Substitutions in a minibinder against a Virgibacillus YmaF family protein

Target, a YmaF family protein from Virgibacillus: MKENDRHTHAYFGATICEDGHTHLHLGVTGAAIESKDGHYHKVYGNTTFNDEHFHYYEAHTGPPIQLPDGYHIHYTEFKTKESNGHIHDIKGFTAASKY

Starting binder: DLGRRLKREALRIVEEAERMINRSRSNSLLVRHIRFMVRMLKEFVRNASVKNEFALKDALESVEKLKREVEEVLQ

Predicted starting complex, target first:
């Protein structure tokens, strides 16, 4: 990965329903981080406040999934930190971006 | 007051991005994915409480980034 590769992706998604509720997570990823499978991005933050709590998360995206015209997205699949006695699974995709 | 300004700005940006991407006649996976993300973010911003300033700040960052990608895709 070249030193000036600083692209990012917007992301938006919902947690899997757990304990009768869901949360949303959204933001912009960190910059690209080189890996054997291309690159990935860090995602971290707090979910939305729902059912009187929220969850912290910190994770990495999967590798790039190519789209037309040189764009790509990344799959995300991870677990939040525990809050209010439970966790949520998160599955989703980033928005498209290109170098 | 800050939350109202953040929501107003985020909503304005995402609605503009929606109008732009909806003009595309492309059925490519790229355009369909972008349109989906724009729609989801619009619904979030529309329903967000103005008291939820952190979520609205995150939303503003996301819609700003997404609008820039829409502009690039359509040029």

All structures and outcomes here come from computation, with no affinities measured.

1. True or false: compared with the starting design, F44Y changes predicted binding very little. Result: False; predicted binding deteriorates. Binder F44, on helix 2, lies against target F12, L24, L26 and T48. The variant cannot be placed reliably on the target, but this largely nonpolar patch may be a poor home for the hydroxyl that tyrosine adds. F44 stays.

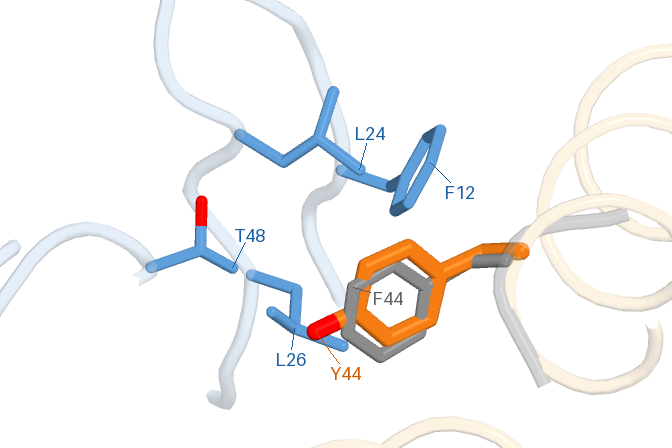
F44Y is shown with target F12, L24, L26 and T48, with the old side chain in gray, the new one in orange and target residues in blue. Only one of the repeated predictions is pictured each time, with dashes for its possible hydrogen bonds; the discussion ignores those that don't recur across predictions.

2. What would you expect M37Q + E69L to do to the strength of binding, if anything? Result: It is predicted to weaken it. Binder M37, on helix 2, nestles against target Y11, F12 and A95, while binder E69, on helix 3, meets target S97. The new contacts are uncertain. A polar amide may suit the aromatic patch less well than methionine, though either substitution could be responsible, and neither is kept.

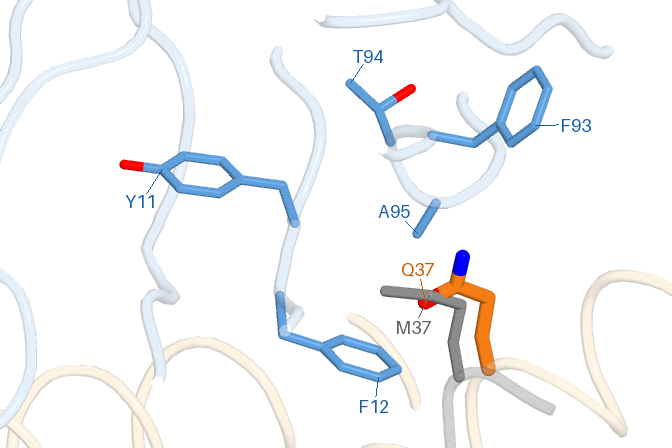
M37Q is shown with target Y11, F12, F93, T94 and A95.

3. Is the M37E + K65N variant predicted to bind more tightly than the starting design? Result: No; predicted binding is weaker. Binder K65, on helix 3, hydrogen-bonds to the backbone of target T8 and lies along target H9 and A10. The variant has no dependable placement. A charge beside the target's aromatic rings, a shorter reach at position 65, or both may be costly.

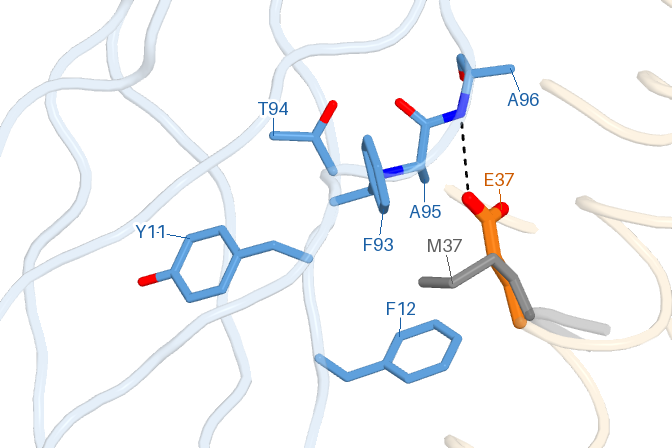
M37E is shown with target Y11, F12 and F93 through A96.

4. Is binding to the target worse or better with E72D? Result: Better, by prediction. Binder E72, on helix 3, rests against target Y71. Aspartate keeps the charge on a shorter side chain and only grazes that ring, while the backbone of binder V73 gains a hydrogen bond to it. The shortening may let the helix end settle closer. This becomes the best design so far.

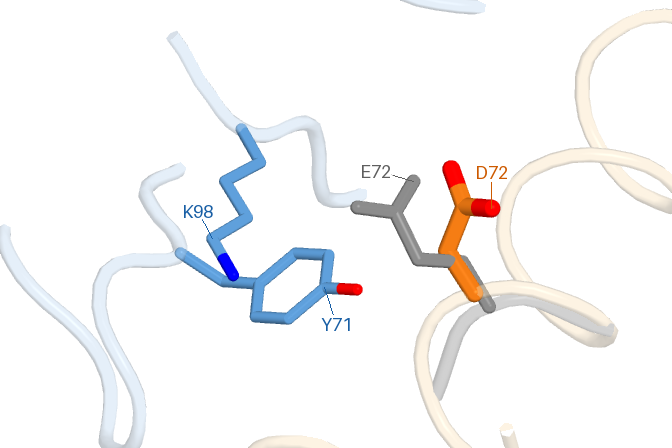
E72D is shown with target Y71 and K98.

5. True or false: compared with the best design so far, L41H + E69N changes binding very little. Result: False; predicted binding improves. On helix 2, binder H41 meets target F12 as leucine did. Binder position 69 exchanges a hydrogen bond to target S97 for one to the backbone of target A96. Binder H33, M37 and K65 gain contacts with target F93, T94 and V28, respectively, although the backbone bond from binder V73 is lost. The fit may be closer overall, but neither substitution can be credited alone. Both are carried forward.

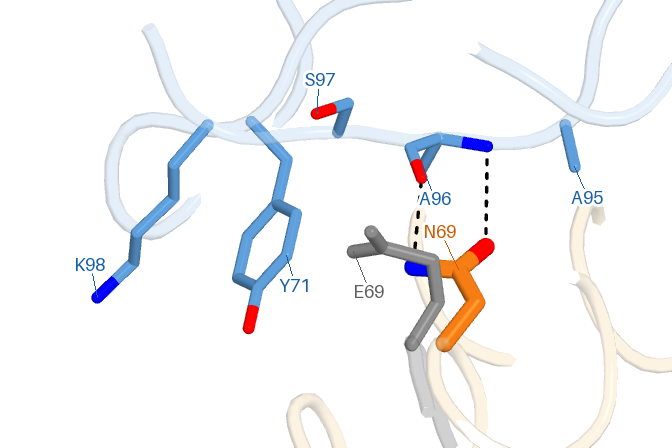
E69N is shown with target Y71 and A95 through K98.

6. What would you expect H41W to do to binding? Result: It is predicted to weaken it greatly. Binder H41 sits against target F12, and with tryptophan there is no trustworthy arrangement of the complex. The larger double ring probably needs more room than exists between helix 2 and the target's strands. H41 stays.

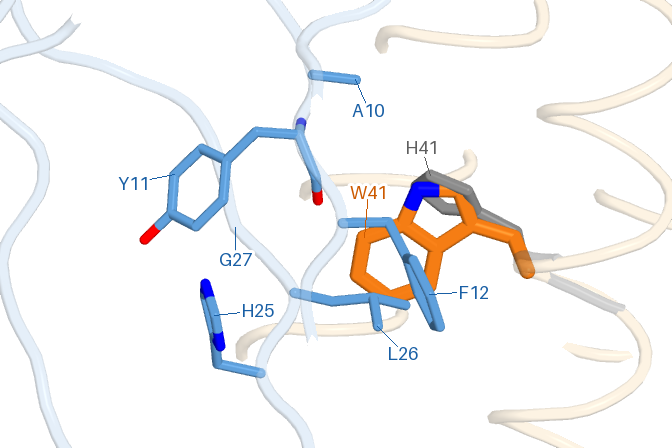
H41W is laid onto the earlier design's pose, with target A10 through F12 and H25 through G27.

7. Does the D58V variant bind more tightly than the best design so far? Result: No; computed binding is weaker. Binder D58, on helix 3, only brushes target L26, G27 and N46. Valine makes firmer contact with target L26, but binder K65 loses contacts with target T8 and V28. The local nonpolar gain may come at the expense of fit farther along the helix, and D58 stays.

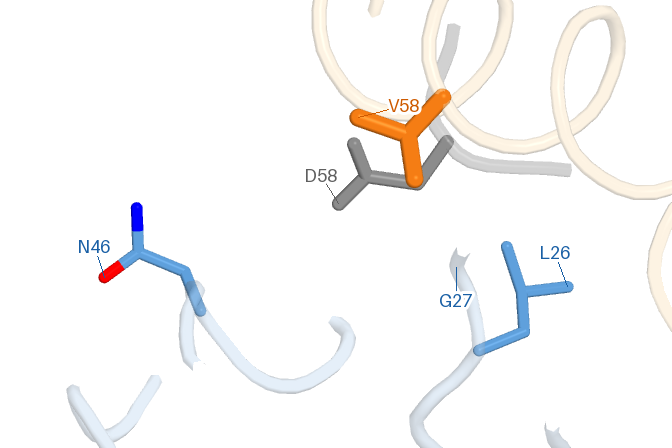
D58V is shown with target L26, G27 and N46.

8. Is binding worse or better with H41I + S62Y? Result: Far worse, by prediction. Binder H41 contacts target F12, while binder S62, on helix 3, sits against target G27 and hydrogen-bonds to its backbone. The variant's placement is unresolved. Tyrosine probably cannot fit where serine approaches the strand so closely, although the branched isoleucine may also contribute. Neither is kept.

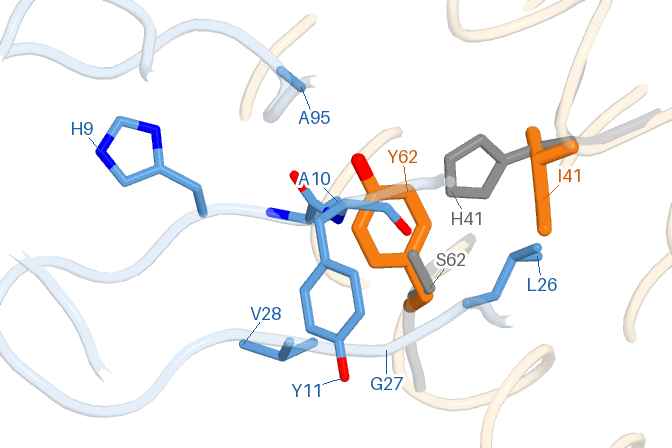
H41I + S62Y is laid onto the earlier design's pose, with target residues including A10, Y11, L26 and G27.

9. True or false: D58L + D72L changes binding very little. Result: False; predicted binding deteriorates sharply. Binder D58 lightly touches target L26, G27 and N46, and the backbone of binder D72 now hydrogen-bonds to target Y71. Both acids become nonpolar, and no reliable complex emerges. These sites may favor polar side chains, but the two effects cannot be separated. Both aspartates stay.

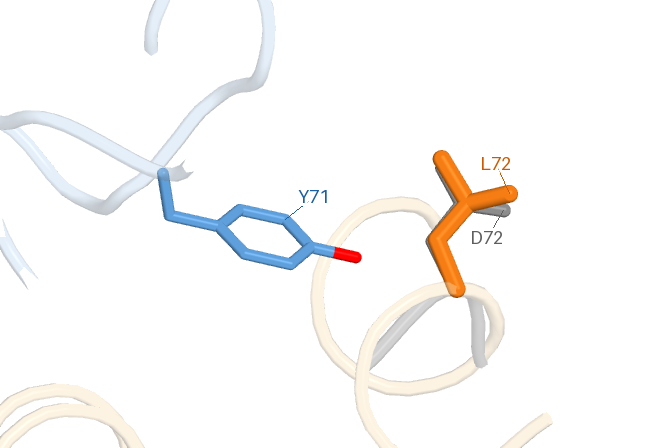
D72L is laid onto the earlier design's pose, with target Y71.

10. What, if anything, should L29I + L66K do to the strength of binding? Result: It is expected to weaken it greatly. Binder L29, on helix 2, leans on target L67 and P68, while binder L66, on helix 3, skims target A10 and A95. The new contacts cannot be established. Lysine might put a charge in a sheltered space or unsettle the binder's helices, though a cost from isoleucine is also possible. Both leucines stay.

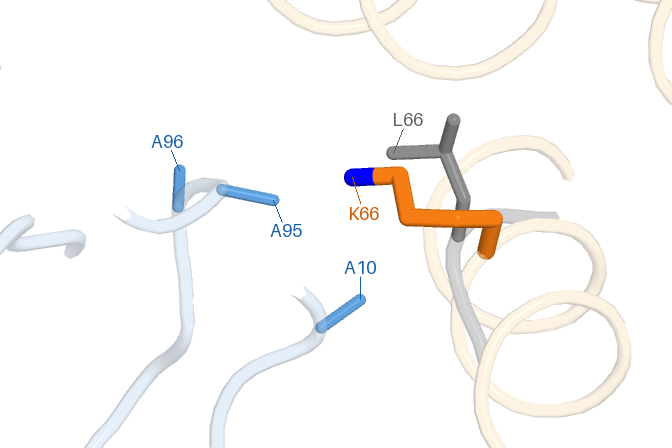
L66K is shown with target A10, A95 and A96.

11. Does the N69Y variant hold the target more tightly than the best design so far? Result: No; predicted binding is much weaker. Binder N69 hydrogen-bonds to the backbone of target A96. The variant finds no convincing position, but a bulky ring seems unlikely to reproduce the short amide's bond and may crowd the target loop. N69 stays.

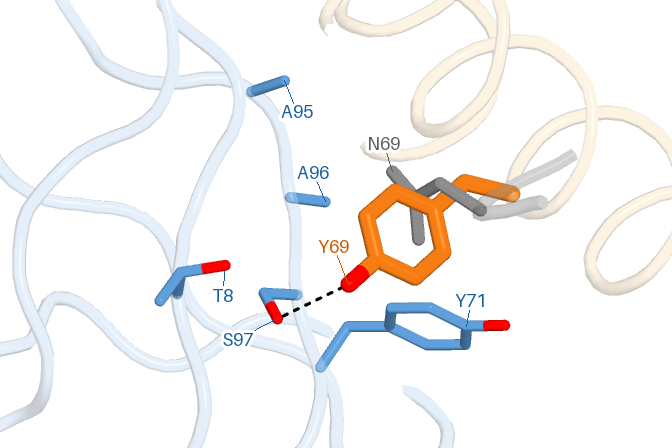
N69Y is shown with target T8, Y71, A95, A96 and S97.

12. Is binding to the target worse or better with I34T? Result: Far better, by prediction. Binder I34, on helix 2, presses against target A96, whereas the smaller, more polar threonine makes no lasting target contact. Binder F44 gains contact with target H25, and binder S62 with target L26, while binder K65 loses its bond to the backbone of target T8. Removing bulk may let the helices seat better, though the contacts do not fully explain so large a gain. This becomes the best design so far.

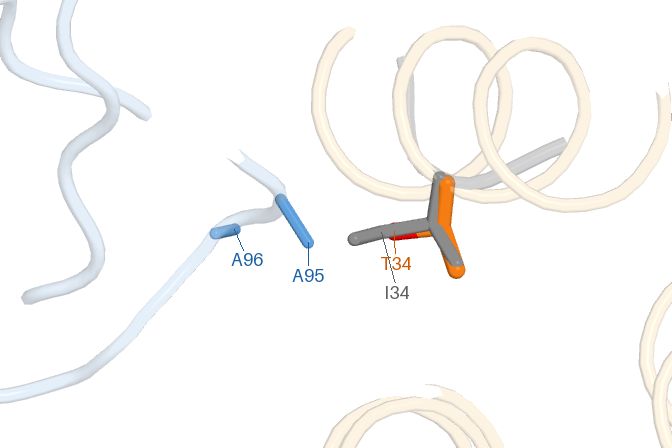
I34T is shown with target A95 and A96.

13. True or false: compared with the best design so far, S62T changes binding very little. Result: False; modelled binding deteriorates greatly. Binder T62 keeps serine's contacts with target L26 and G27 and adds target A10, but the hydrogen bond to the G27 backbone disappears. Binder K65 also loses target H9. New contacts from binder H41 and F44 to target F12, and a bond from H41 to the backbone of target Y11, do not compensate. The extra methyl probably disturbs a close fit, and S62 stays.

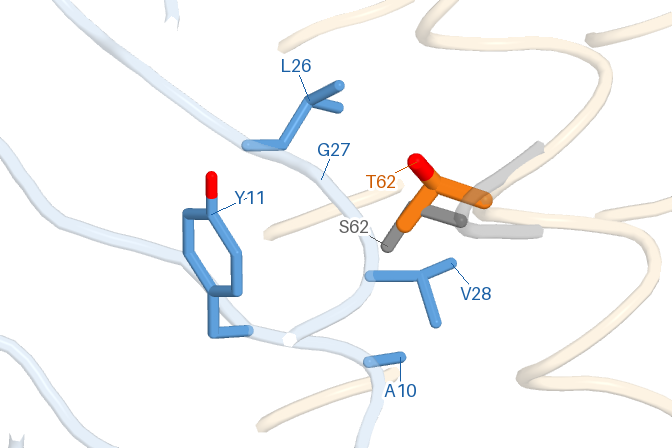
S62T is shown with target A10, Y11, L26, G27 and V28.

14. What would you expect M40I + V73I to do to binding? Result: Probably nothing, according to the prediction. Binder position 40, on helix 2, still meets target F12, and position 73, on helix 3, still meets target Y71. Binder F36 replaces H33 against target F93, and binder K65 loses its bond and contact with target T8. Isoleucine appears to do much the same nonpolar job at both sites. The pair is not carried forward.

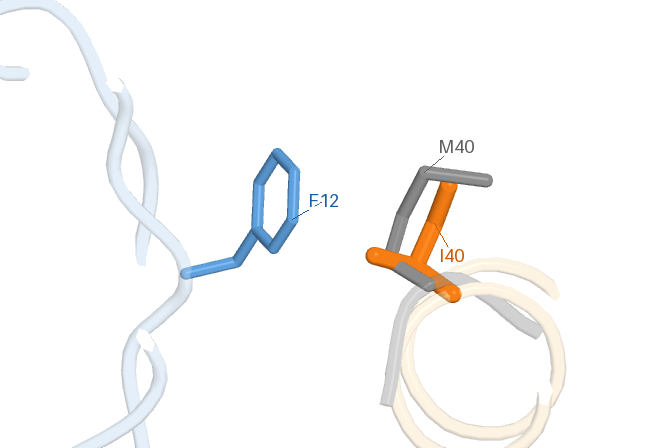
M40I is shown with target F12.

15. Does the L29V + H41S variant bind more tightly than the best design so far? Result: No, predicted binding is essentially unchanged. Binder V29 retains target L67 and adds P68. Binder H41 now lies against target L26, and serine does the same, while binder H33 loses target F93. Smaller side chains seem sufficient at these two sites, at least together. L29 and H41 stay.

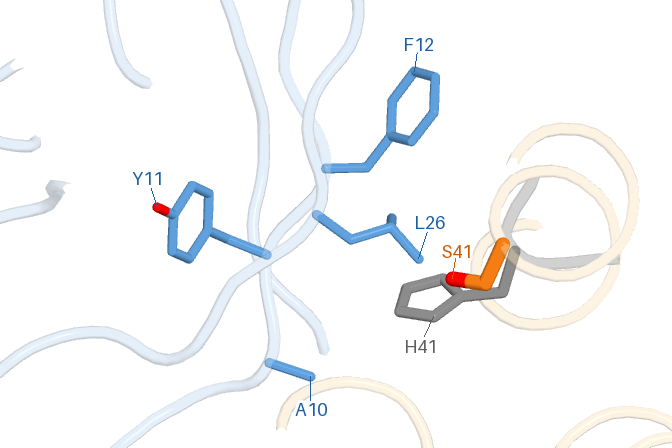
H41S is shown with target A10, Y11, F12 and L26.

16. Is binding worse or better with K65N? Result: Worse, as computed. Binder K65 hydrogen-bonds to target T8 and stretches along T8, H9 and A10. Asparagine keeps a bond to T8, adds one to the backbone of target A10 and touches target V28, but no longer lies along T8 and H9. Binder H33 also gains target A95. Lysine's length or charge may matter more than an added hydrogen bond, and K65 stays.

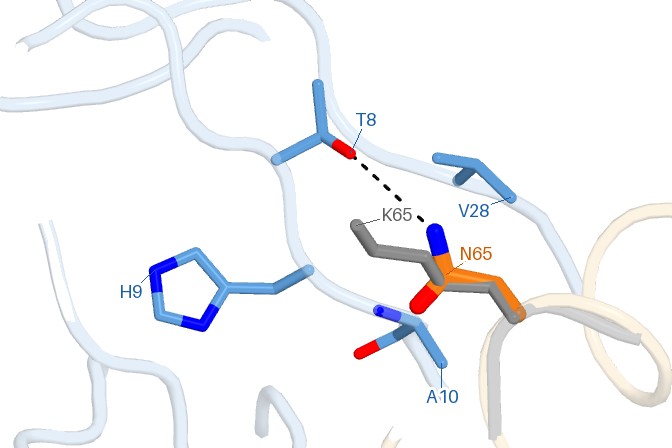
K65N is shown with target T8, H9, A10 and V28.

17. True or false: V73W changes binding to the target very little. Result: False; predicted binding deteriorates. Tryptophan contacts target Y71 as valine does, but neighboring binder D72 loses both its backbone and side-chain hydrogen bonds to that tyrosine. The large ring may push the helix end out of position. V73 stays.

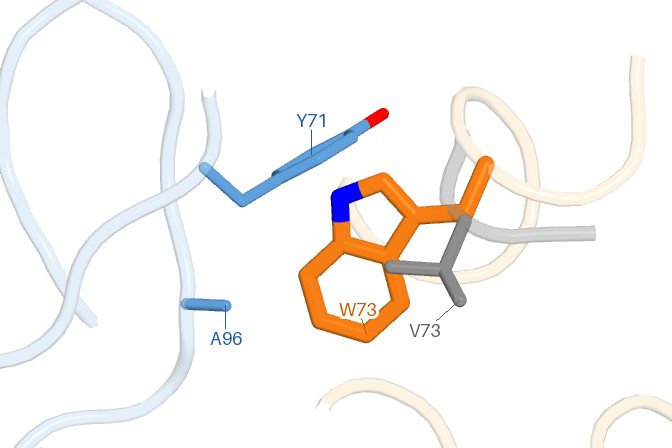
V73W is shown with target Y71 and A96.

18. What effect on binding would you expect from A55I + D58T? Result: It is predicted to weaken it. On helix 3, binder A55 is just within reach of target N46, and isoleucine only grazes N46 and T47. Binder T58 settles against target L26, and binder F44 gains target F12. These contacts do not explain the decline. It echoes D58V, although position 55 could also contribute. Neither substitution is kept.

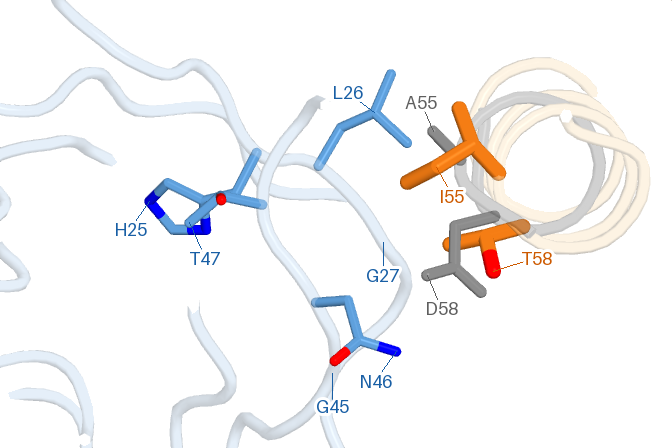
A55I + D58T is shown with target H25 through G27 and G45 through T47.

19. Does the variant with V73I alone bind more tightly than the best design so far? Result: No, modelled binding is essentially unchanged. Isoleucine preserves the contact with target Y71, although binder D72 loses its backbone hydrogen bond to that residue. The site seems to accept a modest increase in size without benefiting from it, and V73 stays.

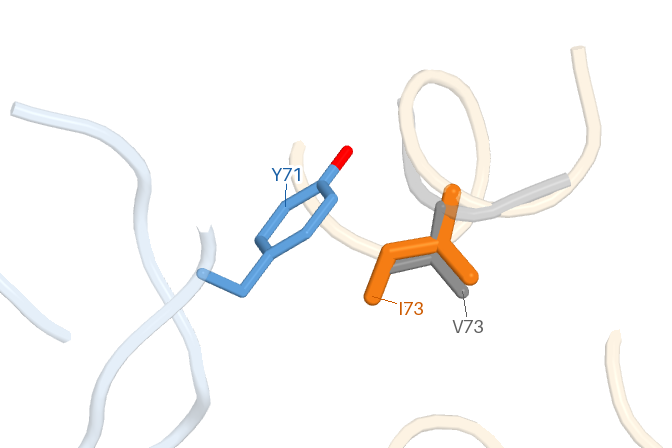
V73I is shown with target Y71.

The best design overall is design 12, which carries I34T + L41H + E69N + E72D and is predicted to bind far better than the starting design.

Final binder: DLGRRLKREALRIVEEAERMINRSRSNSLLVRHTRFMVRMHKEFVRNASVKNEFALKDALESVEKLKRNVEDVLQ

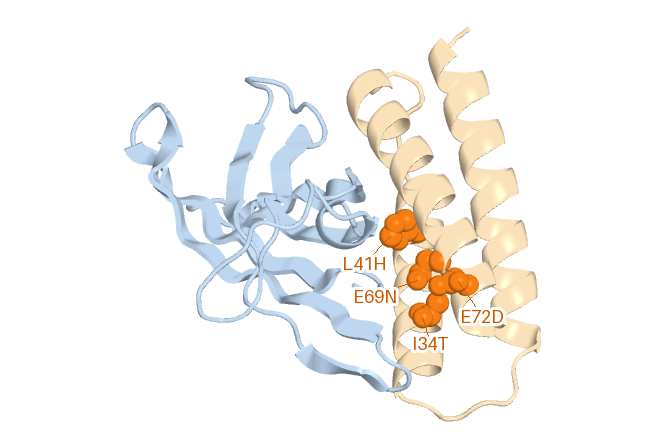
The final complex is shown with the target in pale blue, the binder in pale orange and the side chains that differ from the start as orange spheres.

Against this target, the predictions favor a largely nonpolar face on helix 2. Binder L29 and L30 cover target L67 and Y71, binder M37 and M40 meet the patch around target Y11, F12 and F93, and binder F44 lies along target L24 through L26. Binder H33 adds a hydrogen bond to the backbone of target T94. Threonine is strongly favored over isoleucine at binder position 34, and position 41 accepts histidine or, alongside L29V, serine.

On helix 3, the predictions favor polar side chains of particular lengths: S62 for the backbone of target G27, the long K65 for target T8 through A10, N69 for the backbone of target A96, and D72 for target Y71. Valine or isoleucine suits binder position 73, and every design that replaces binder D58 fares worse.

The predictions disfavor large rings at binder positions 41, 69 and 73, a hydroxyl on the ring at 44, and even one extra methyl at 62. Polar replacements at 37 and a charge at 66 also look unfavorable, though that evidence comes only from paired substitutions.